Biochemist: The target is a bacterial Sel1 repeat family protein, or possibly one domain of it: MKPTLTPATFRSLSGAELAAAGLSLPLQALHADAQGDWDRAHELCQQGGTRDGDWVHAYLHRKEGDLGNAGYWYARAGRTMPDRGIPLDDEWTAIAAVLLGHGHEKAERYTKSTKDAKKGG

The starting design is a 69-residue minibinder: SEKERRLNEYIEFLRDYIRQLIRELREAIENGASPEEIERLIRLLERAQRYLRISLEKRRRAEEEEQQQ

Structure prediction before any mutation:
């Protein structure tokens, strides 16, 4: 039996387990970020040139507090930057859930929060 | 290539962003902004300059590889 990865179990994968899982470059970037290797995450998210990679890239710049740069990458990803009150870990979890295919409940919460933030502007 | 186009577009964004940050820093100094706000702008500027350097190096390497082929 092969259990489906949740954001929590995905975060806990060892390097060998991650390599064996065959995950996309944006997911590999999210994992590297969770392990504290921001530079590797930043490199990985850019290698594929995909919208999912751009989303992770935007998140990484939001995490480092560079909102101008983050805004560029959110726009390129076709996403809206989360309201500043949304915790970074909540966004990480939402991105992971969406990219892992478990994102229905998390994506709804994240999408609702982003929509509320735009309405509040 | 698509990768080169994406890289060039980001480089141009970074140049514009750096110009904006320099203007914001100058205005903050002229308006007597707090030391914390000035330091925040300096850190952002230094990061943007670093990302531009990295992006330009990536472009240089790609150009060198094409010439060697």
């Amino acid at each position: 039996m092969k259990p489906t990865l949740t954001p929590a179990t995905f975060r806990s994968l060892s390097g060998a387990e991650l390599a064996a899982a065959g995950l996309s470059l944006p997911l590999q970037a999210l994992h590297a970020d969770a392990q504290g290797d921001w530079d590797r995450a930043h490199e990985l998210c850019q290698q594929g040139g995909t919208r999912d990679g751009d989303w992770v890239h935007a998140y990484l710049h939001r995490k480092e507090g560079d909102l101008g740069n983050a805004g560029y990458w959110y726009a390129r990803a076709g996403r809206t930057m989360p309201d500043r009150g949304i915790p970074l870990d909540d966004e990480w979890t939402a991105i992971a859930a969406v990219l892992l295919g478990h994102g229905h409940e998390k994506a709804e919460r994240y999408t609702k929060s982003t929509k509320d933030a735009k309405k509040g502007g | 290539s698509e990768k080169e186009r994406r890289l060039n577009e980001y480089i141009e964004f970074l140049r514009d962003y750096i110009r904006q940050l320099i203007r914001e820093l100058r205005e903050a100094i002229e308006n007597g902004a707090s030391p914390e706000e000035i330091e925040r702008l300096i850190r952002l500027l230094e990061r943007a300059q670093r990302y531009l350097r990295i992006s330009l190096e990536k472009r240089r390497r790609a150009e060198e590889e094409e010439q060697q082929q």

Where does it sit?

Structural biologist: Two binder helices face a mostly helical site. The first meets target Asp54, Asp66, Asn69, Tyr72, Trp73 and Arg76; the second meets His42, His61, Glu64 and Asp66. Every structure and effect here is computed, with no binding measurements involved.

Biochemist: What does R47Y+Y51S do? On the second helix, binder Arg47 forms a salt bridge with target Glu64, while Tyr51 hydrogen-bonds to Glu64 and rests against His42 and His61.

Structural biologist: It is predicted to be deleterious. Both replacements only graze the target, probably because tyrosine lacks the charge and serine the reach. The start remains the running best.

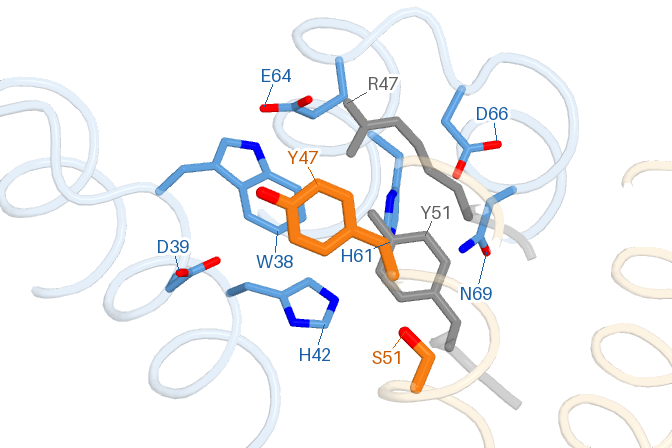
R47Y+Y51S near target His42, His61 and Glu64, with old side chains gray, new ones orange and target residues blue. Only one of the repeated predictions is pictured each time, with dashes for its possible hydrogen bonds; a bond that most other predictions lack is treated as absent in the text.

Biochemist: And Y17N+L44Y? Binder Tyr17, on the first helix, hydrogen-bonds to target Asp66 and touches Gly68; Leu44 leans on Asp66 from the second.

Structural biologist: The prediction is strongly deleterious, with no reliable placement of the binder. Asparagine may fall short of that loop, or tyrosine may crowd it.

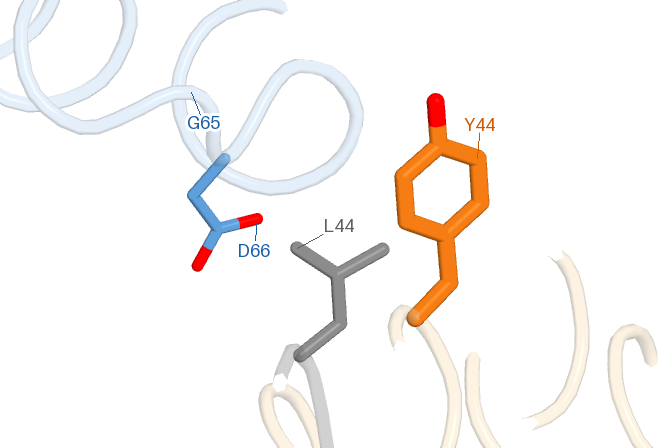
L44Y beside target Gly65 and Asp66.

Biochemist: What about R6D+Y10R, on the first helix? Binder Arg6 pairs with target Asp54 and touches Gly49 and the like-charged Arg76. Tyr10 hydrogen-bonds to Asn69 and lies against Tyr72 and Trp73.

Structural biologist: That is predicted to be severely deleterious, and the binder's position becomes uncertain. Aspartate could repel target Asp54, while arginine may fit the aromatic patch poorly.

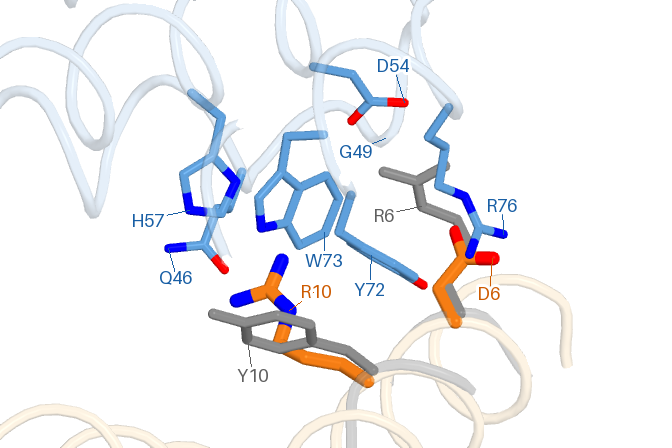
R6D+Y10R overlaid on the earlier pose, near target Asp54, Tyr72, Trp73 and Arg76.

Biochemist: Take E9Q+F13Y. Binder Glu9 forms a salt bridge with target Arg76, and Phe13, a turn along, sits against Asn69 and Tyr72.

Structural biologist: It comes out strongly deleterious, without a trustworthy complex. Losing the charge could matter, as could adding a hydroxyl at a close contact.

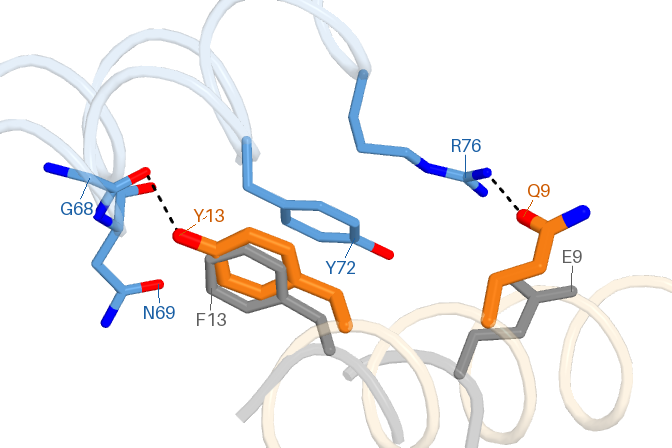
E9Q+F13Y beside target Asn69, Tyr72 and Arg76.

Biochemist: How does L44E+K58Y fare? Binder Leu44 touches target Asp66, and Lys58, farther down the second helix, just brushes Gln46.

Structural biologist: A large deleterious effect is predicted, and no clear binding mode emerges. Repulsion between the glutamate and target Asp66 is plausible, though K58Y may contribute.

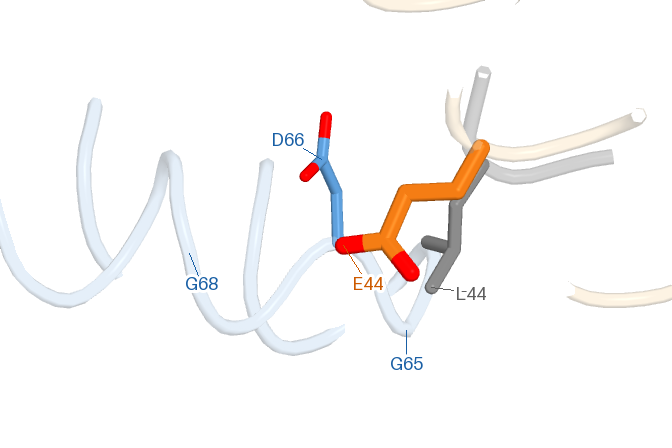
L44E near target Gly65, Asp66 and Gly68.

Biochemist: And F13L+Y51H? Binder Phe13 meets target Asn69 and Tyr72; Tyr51 meets His42, His61 and Glu64.

Structural biologist: Together they are predicted to be highly deleterious, leaving the docking unresolved. Both replacements are smaller and may cover less of the site.

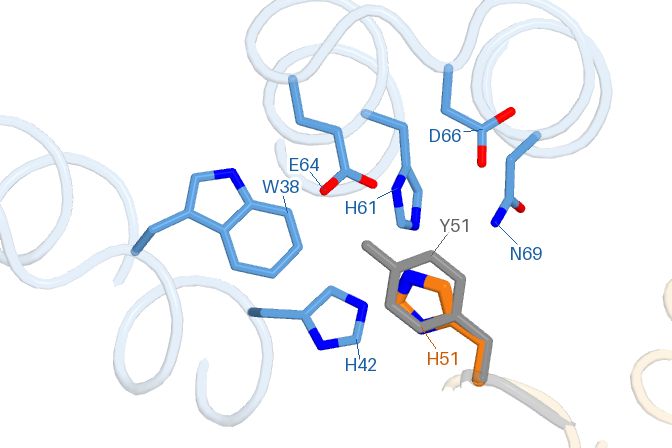
Y51H overlaid on the earlier pose, near target His42, His61 and Glu64.

Biochemist: What happens with I22R+A62V? Binder Ile22 is on the first helix and Ala62 on the second, neither in consistent contact with the target.

Structural biologist: This variant is predicted to be beneficial and becomes the running best. The new residues make no lasting contact either, so the interface doesn't explain the gain. Arginine might suit an exposed helical position better than isoleucine, but neither mutation is tested alone.

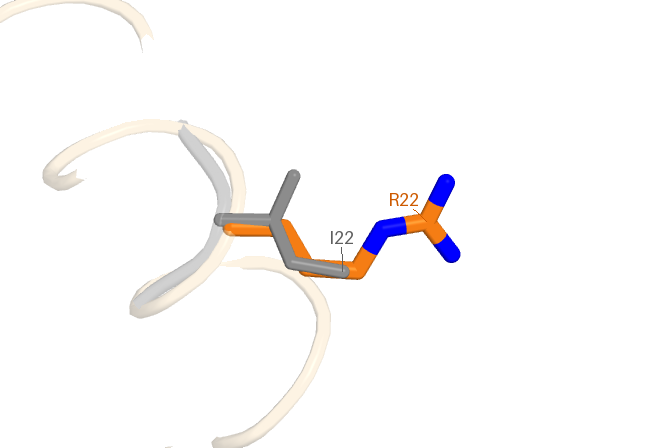
I22R, with no target residue close enough to draw.

Biochemist: On that background, what about F13M+Y51M? These replace the binder rings against target Tyr72 and His61.

Structural biologist: The predicted effect is strongly deleterious, and the binder cannot be placed with confidence. Methionine is hydrophobic but has no flat face or hydroxyl, so greasiness alone may not suffice.

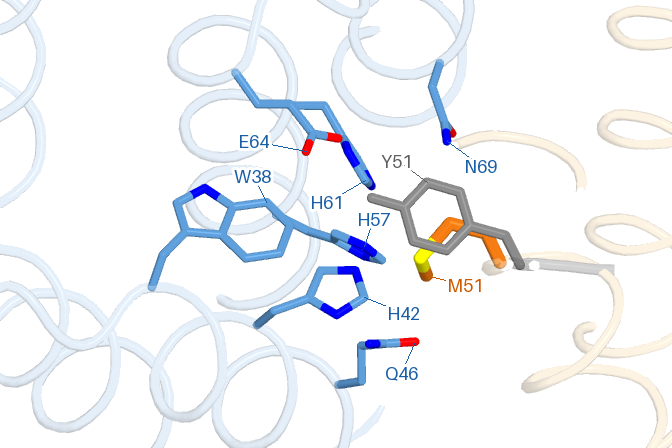
Y51M overlaid on the earlier pose, near target His42, His61 and Glu64.

Biochemist: Consider F13Y+L14D. Binder Phe13 touches target Asn69 and Tyr72, while neighboring Leu14 has no regular target partner.

Structural biologist: It is predicted to be very deleterious, with no dependable pose. Both variants containing F13Y suffer, but aspartate, a poor helix former, could also disturb the binder's fold.

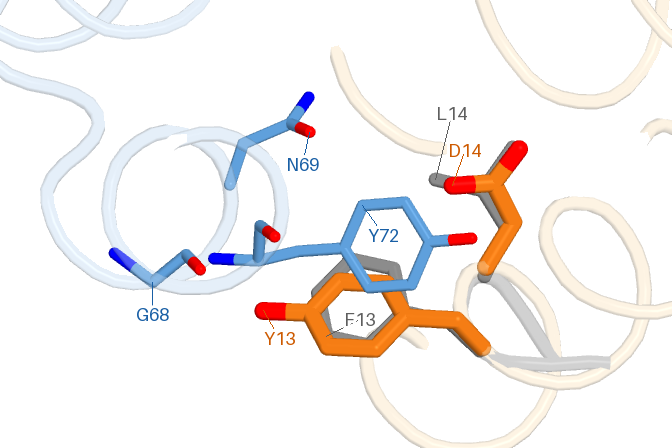
F13Y+L14D overlaid on the earlier pose, near target Gly68, Asn69 and Tyr72.

Biochemist: And E9Q+Y10D? Binder Glu9 pairs with target Arg76. Tyr10 touches Tyr72 and Trp73 and hydrogen-bonds to Asn69, and now also makes a backbone hydrogen bond with Tyr72.

Structural biologist: Strongly deleterious is the prediction, and the arrangement is uncertain. Glutamine cannot form the salt bridge, and aspartate probably leaves the aromatic patch uncovered.

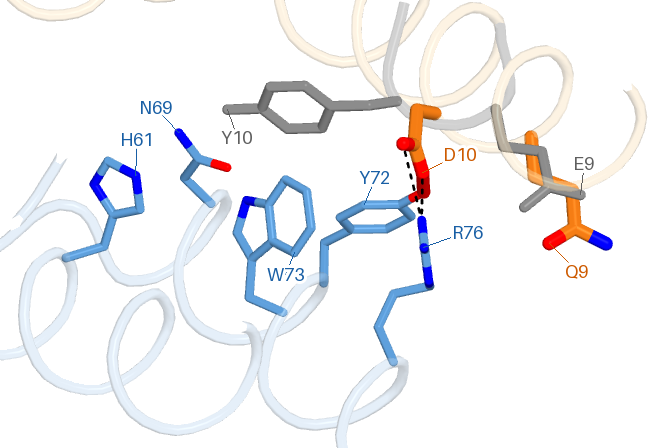
E9Q+Y10D near target Asn69, Tyr72, Trp73 and Arg76.

Biochemist: What of Y10F+Y51E? These binder tyrosines hydrogen-bond to target Asn69 and Glu64, respectively.

Structural biologist: The pair is predicted to be severely deleterious, with no credible complex. Phenylalanine lacks only the hydroxyl, whereas glutamate removes a ring and may repel Glu64, so the hydroxyl's own importance stays open.

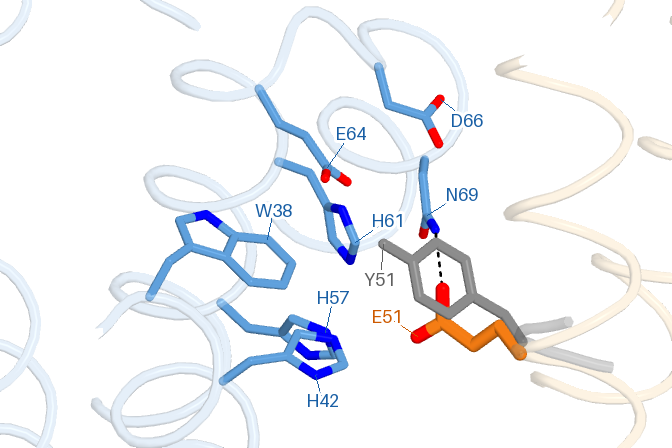
Y51E near target His42, His61 and Glu64.

Biochemist: How about R47E+Y51N? Both original binder residues engage target Glu64, by salt bridge and hydrogen bond.

Structural biologist: The predicted effect is large and deleterious. Binder Glu47 sits near target Glu64 and Asp66, suggesting repulsion in place of attraction, and Asn51 only skims His42, His61 and Asn69.

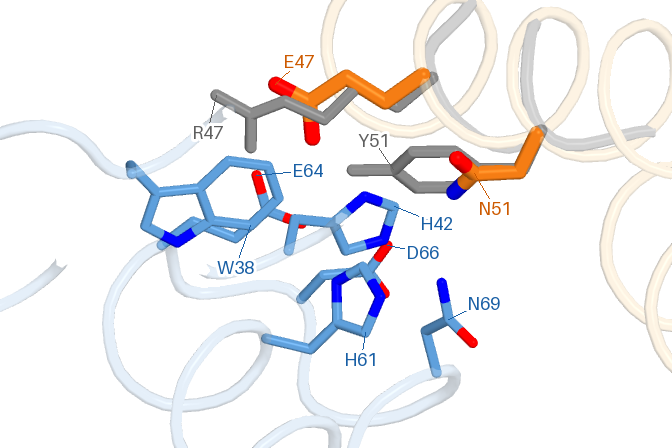
R47E+Y51N near target His61, Glu64 and Asp66.

Biochemist: And Y10E+Y51E? One binder ring covers target Tyr72 and Trp73, the other His42 and His61.

Structural biologist: That is predicted to be strongly deleterious, with no settled pose. Carboxylates probably substitute poorly for rings on these aromatic surfaces.

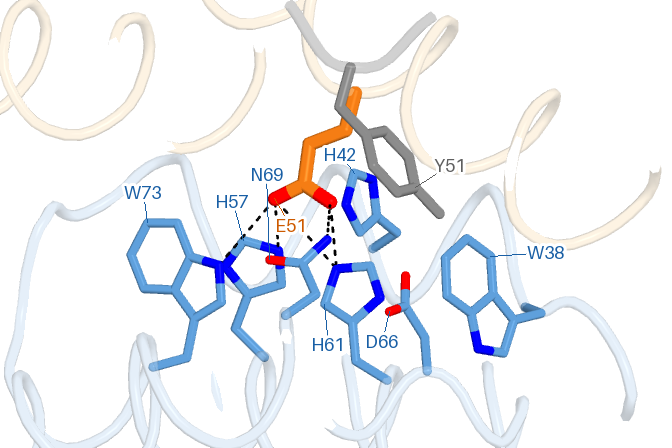
Y51E near target His42, His61 and Asp66.

Biochemist: What does R6K+F13L give? Binder Arg6 bridges to target Asp54, and Phe13 lies against Asn69 and Tyr72.

Structural biologist: A strongly deleterious prediction, with the binder's placement in doubt. Charge and hydrophobicity are preserved, so shape may matter at one or both positions.

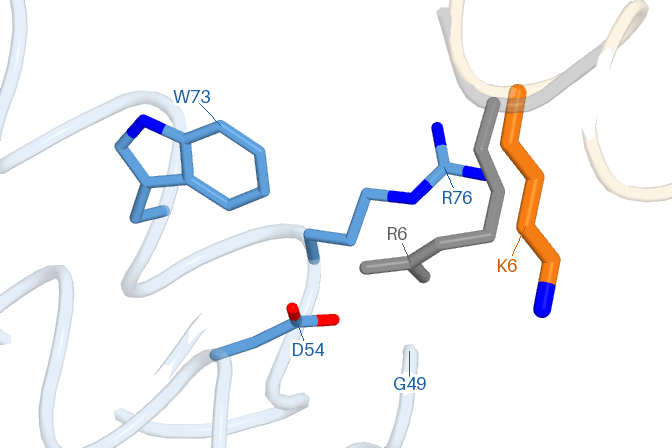
R6K overlaid on the earlier pose, near target Gly49, Asp54 and Arg76.

Biochemist: And I42R+R47K, on the second helix? Binder Ile42 has no stable target contact; Arg47 rests against target Glu64 and forms a salt bridge with it.

Structural biologist: It is predicted to be beneficial and becomes the running best. Binder Lys47 keeps the salt bridge with less packing, and Arg42 finds no steady partner. Lysine apparently suffices here, but these contacts don't explain the gain or show which mutation supplies it.

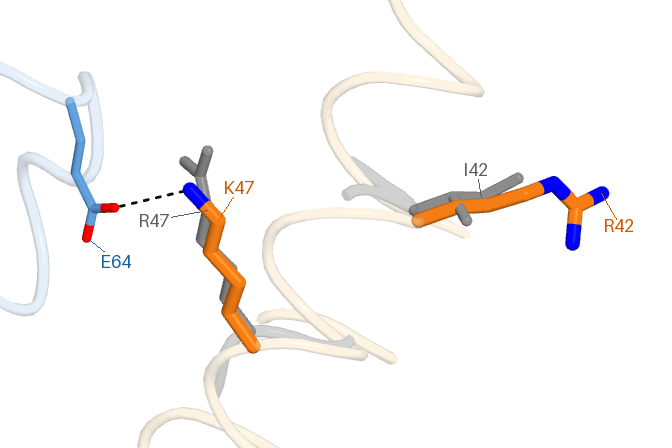
I42R+R47K, with target Glu64.

Biochemist: From there, what about R6K+K58E? Binder Arg6 pairs with target Asp54, and Lys58 now hydrogen-bonds to Gln46.

Structural biologist: It is predicted to be strongly deleterious. The binder shifts: Lys6 merely brushes target Ala75, and Glu58 has no consistent contact. Binder Glu9 also loses its bridge to Arg76, and Tyr10 its packing against Asn69. Arginine's broad guanidinium group may help hold the pose, although K58E could share the blame.

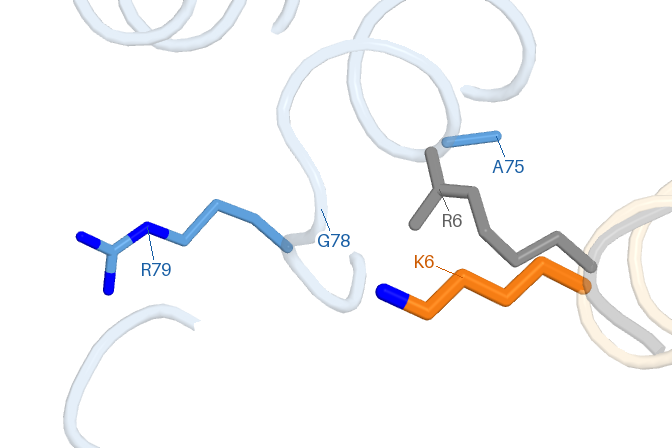
R6K near target Ala75, Gly78 and Arg79, with the old binder overlaid on the new pose.

Biochemist: And F13L+Y51V? Binder Phe13 contacts target Asn69 and Tyr72; Tyr51 touches His61 and hydrogen-bonds to Glu64.

Structural biologist: The outcome is predicted to be highly deleterious, without a convincing complex. Smaller aliphatic side chains probably cannot fill the rings' space, and valine cannot supply that hydrogen bond.

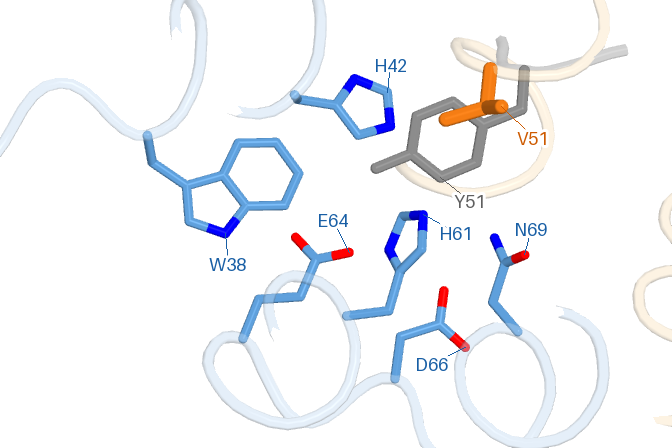
Y51V overlaid on the earlier pose, near target His42, His61 and Glu64.

Biochemist: Which design is best overall?

Structural biologist: The one carrying I22R+A62V+I42R+R47K, predicted to be far better than the start and to have a confidently modelled interface: SEKERRLNEYIEFLRDYIRQLRRELREAIENGASPEEIERLRRLLEKAQRYLRISLEKRRRVEEEEQQQ

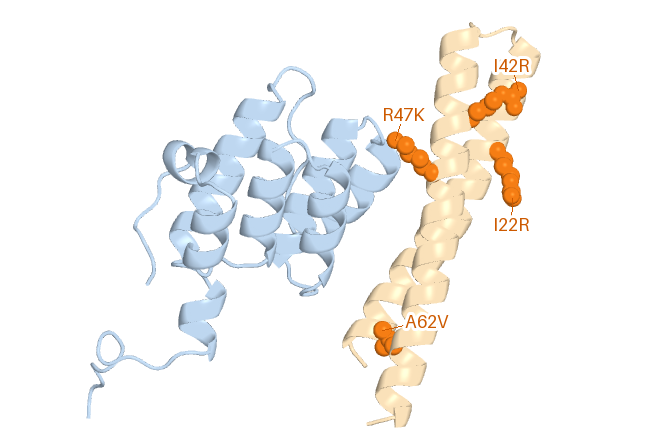
The final complex, with the target pale blue, the binder pale orange and side chains that differ from the start as orange spheres.

Biochemist: So what does this target want from a binder?

Structural biologist: The predictions favor an aromatic center: binder Tyr10 against target Asn69, Tyr72 and Trp73, Phe13 against Asn69 and Tyr72, and Tyr51 against His61, with a hydrogen bond to Glu64. Around it they favor matched charges, with binder Arg6 for target Asp54, Glu9 for Arg76, and lysine or arginine at 47 for Glu64. Binder Tyr17 and Leu44 cover target Asp66, and Lys58 reaches Gln46.

They disfavor shrinking those rings, putting acids near target Asp54, Glu64 or Asp66, and assuming that similar side chains are interchangeable at binder positions 6 and 13. Both gains include replacing an isoleucine outside the interface with arginine. Since every mutation comes paired, each single-position preference is an inference.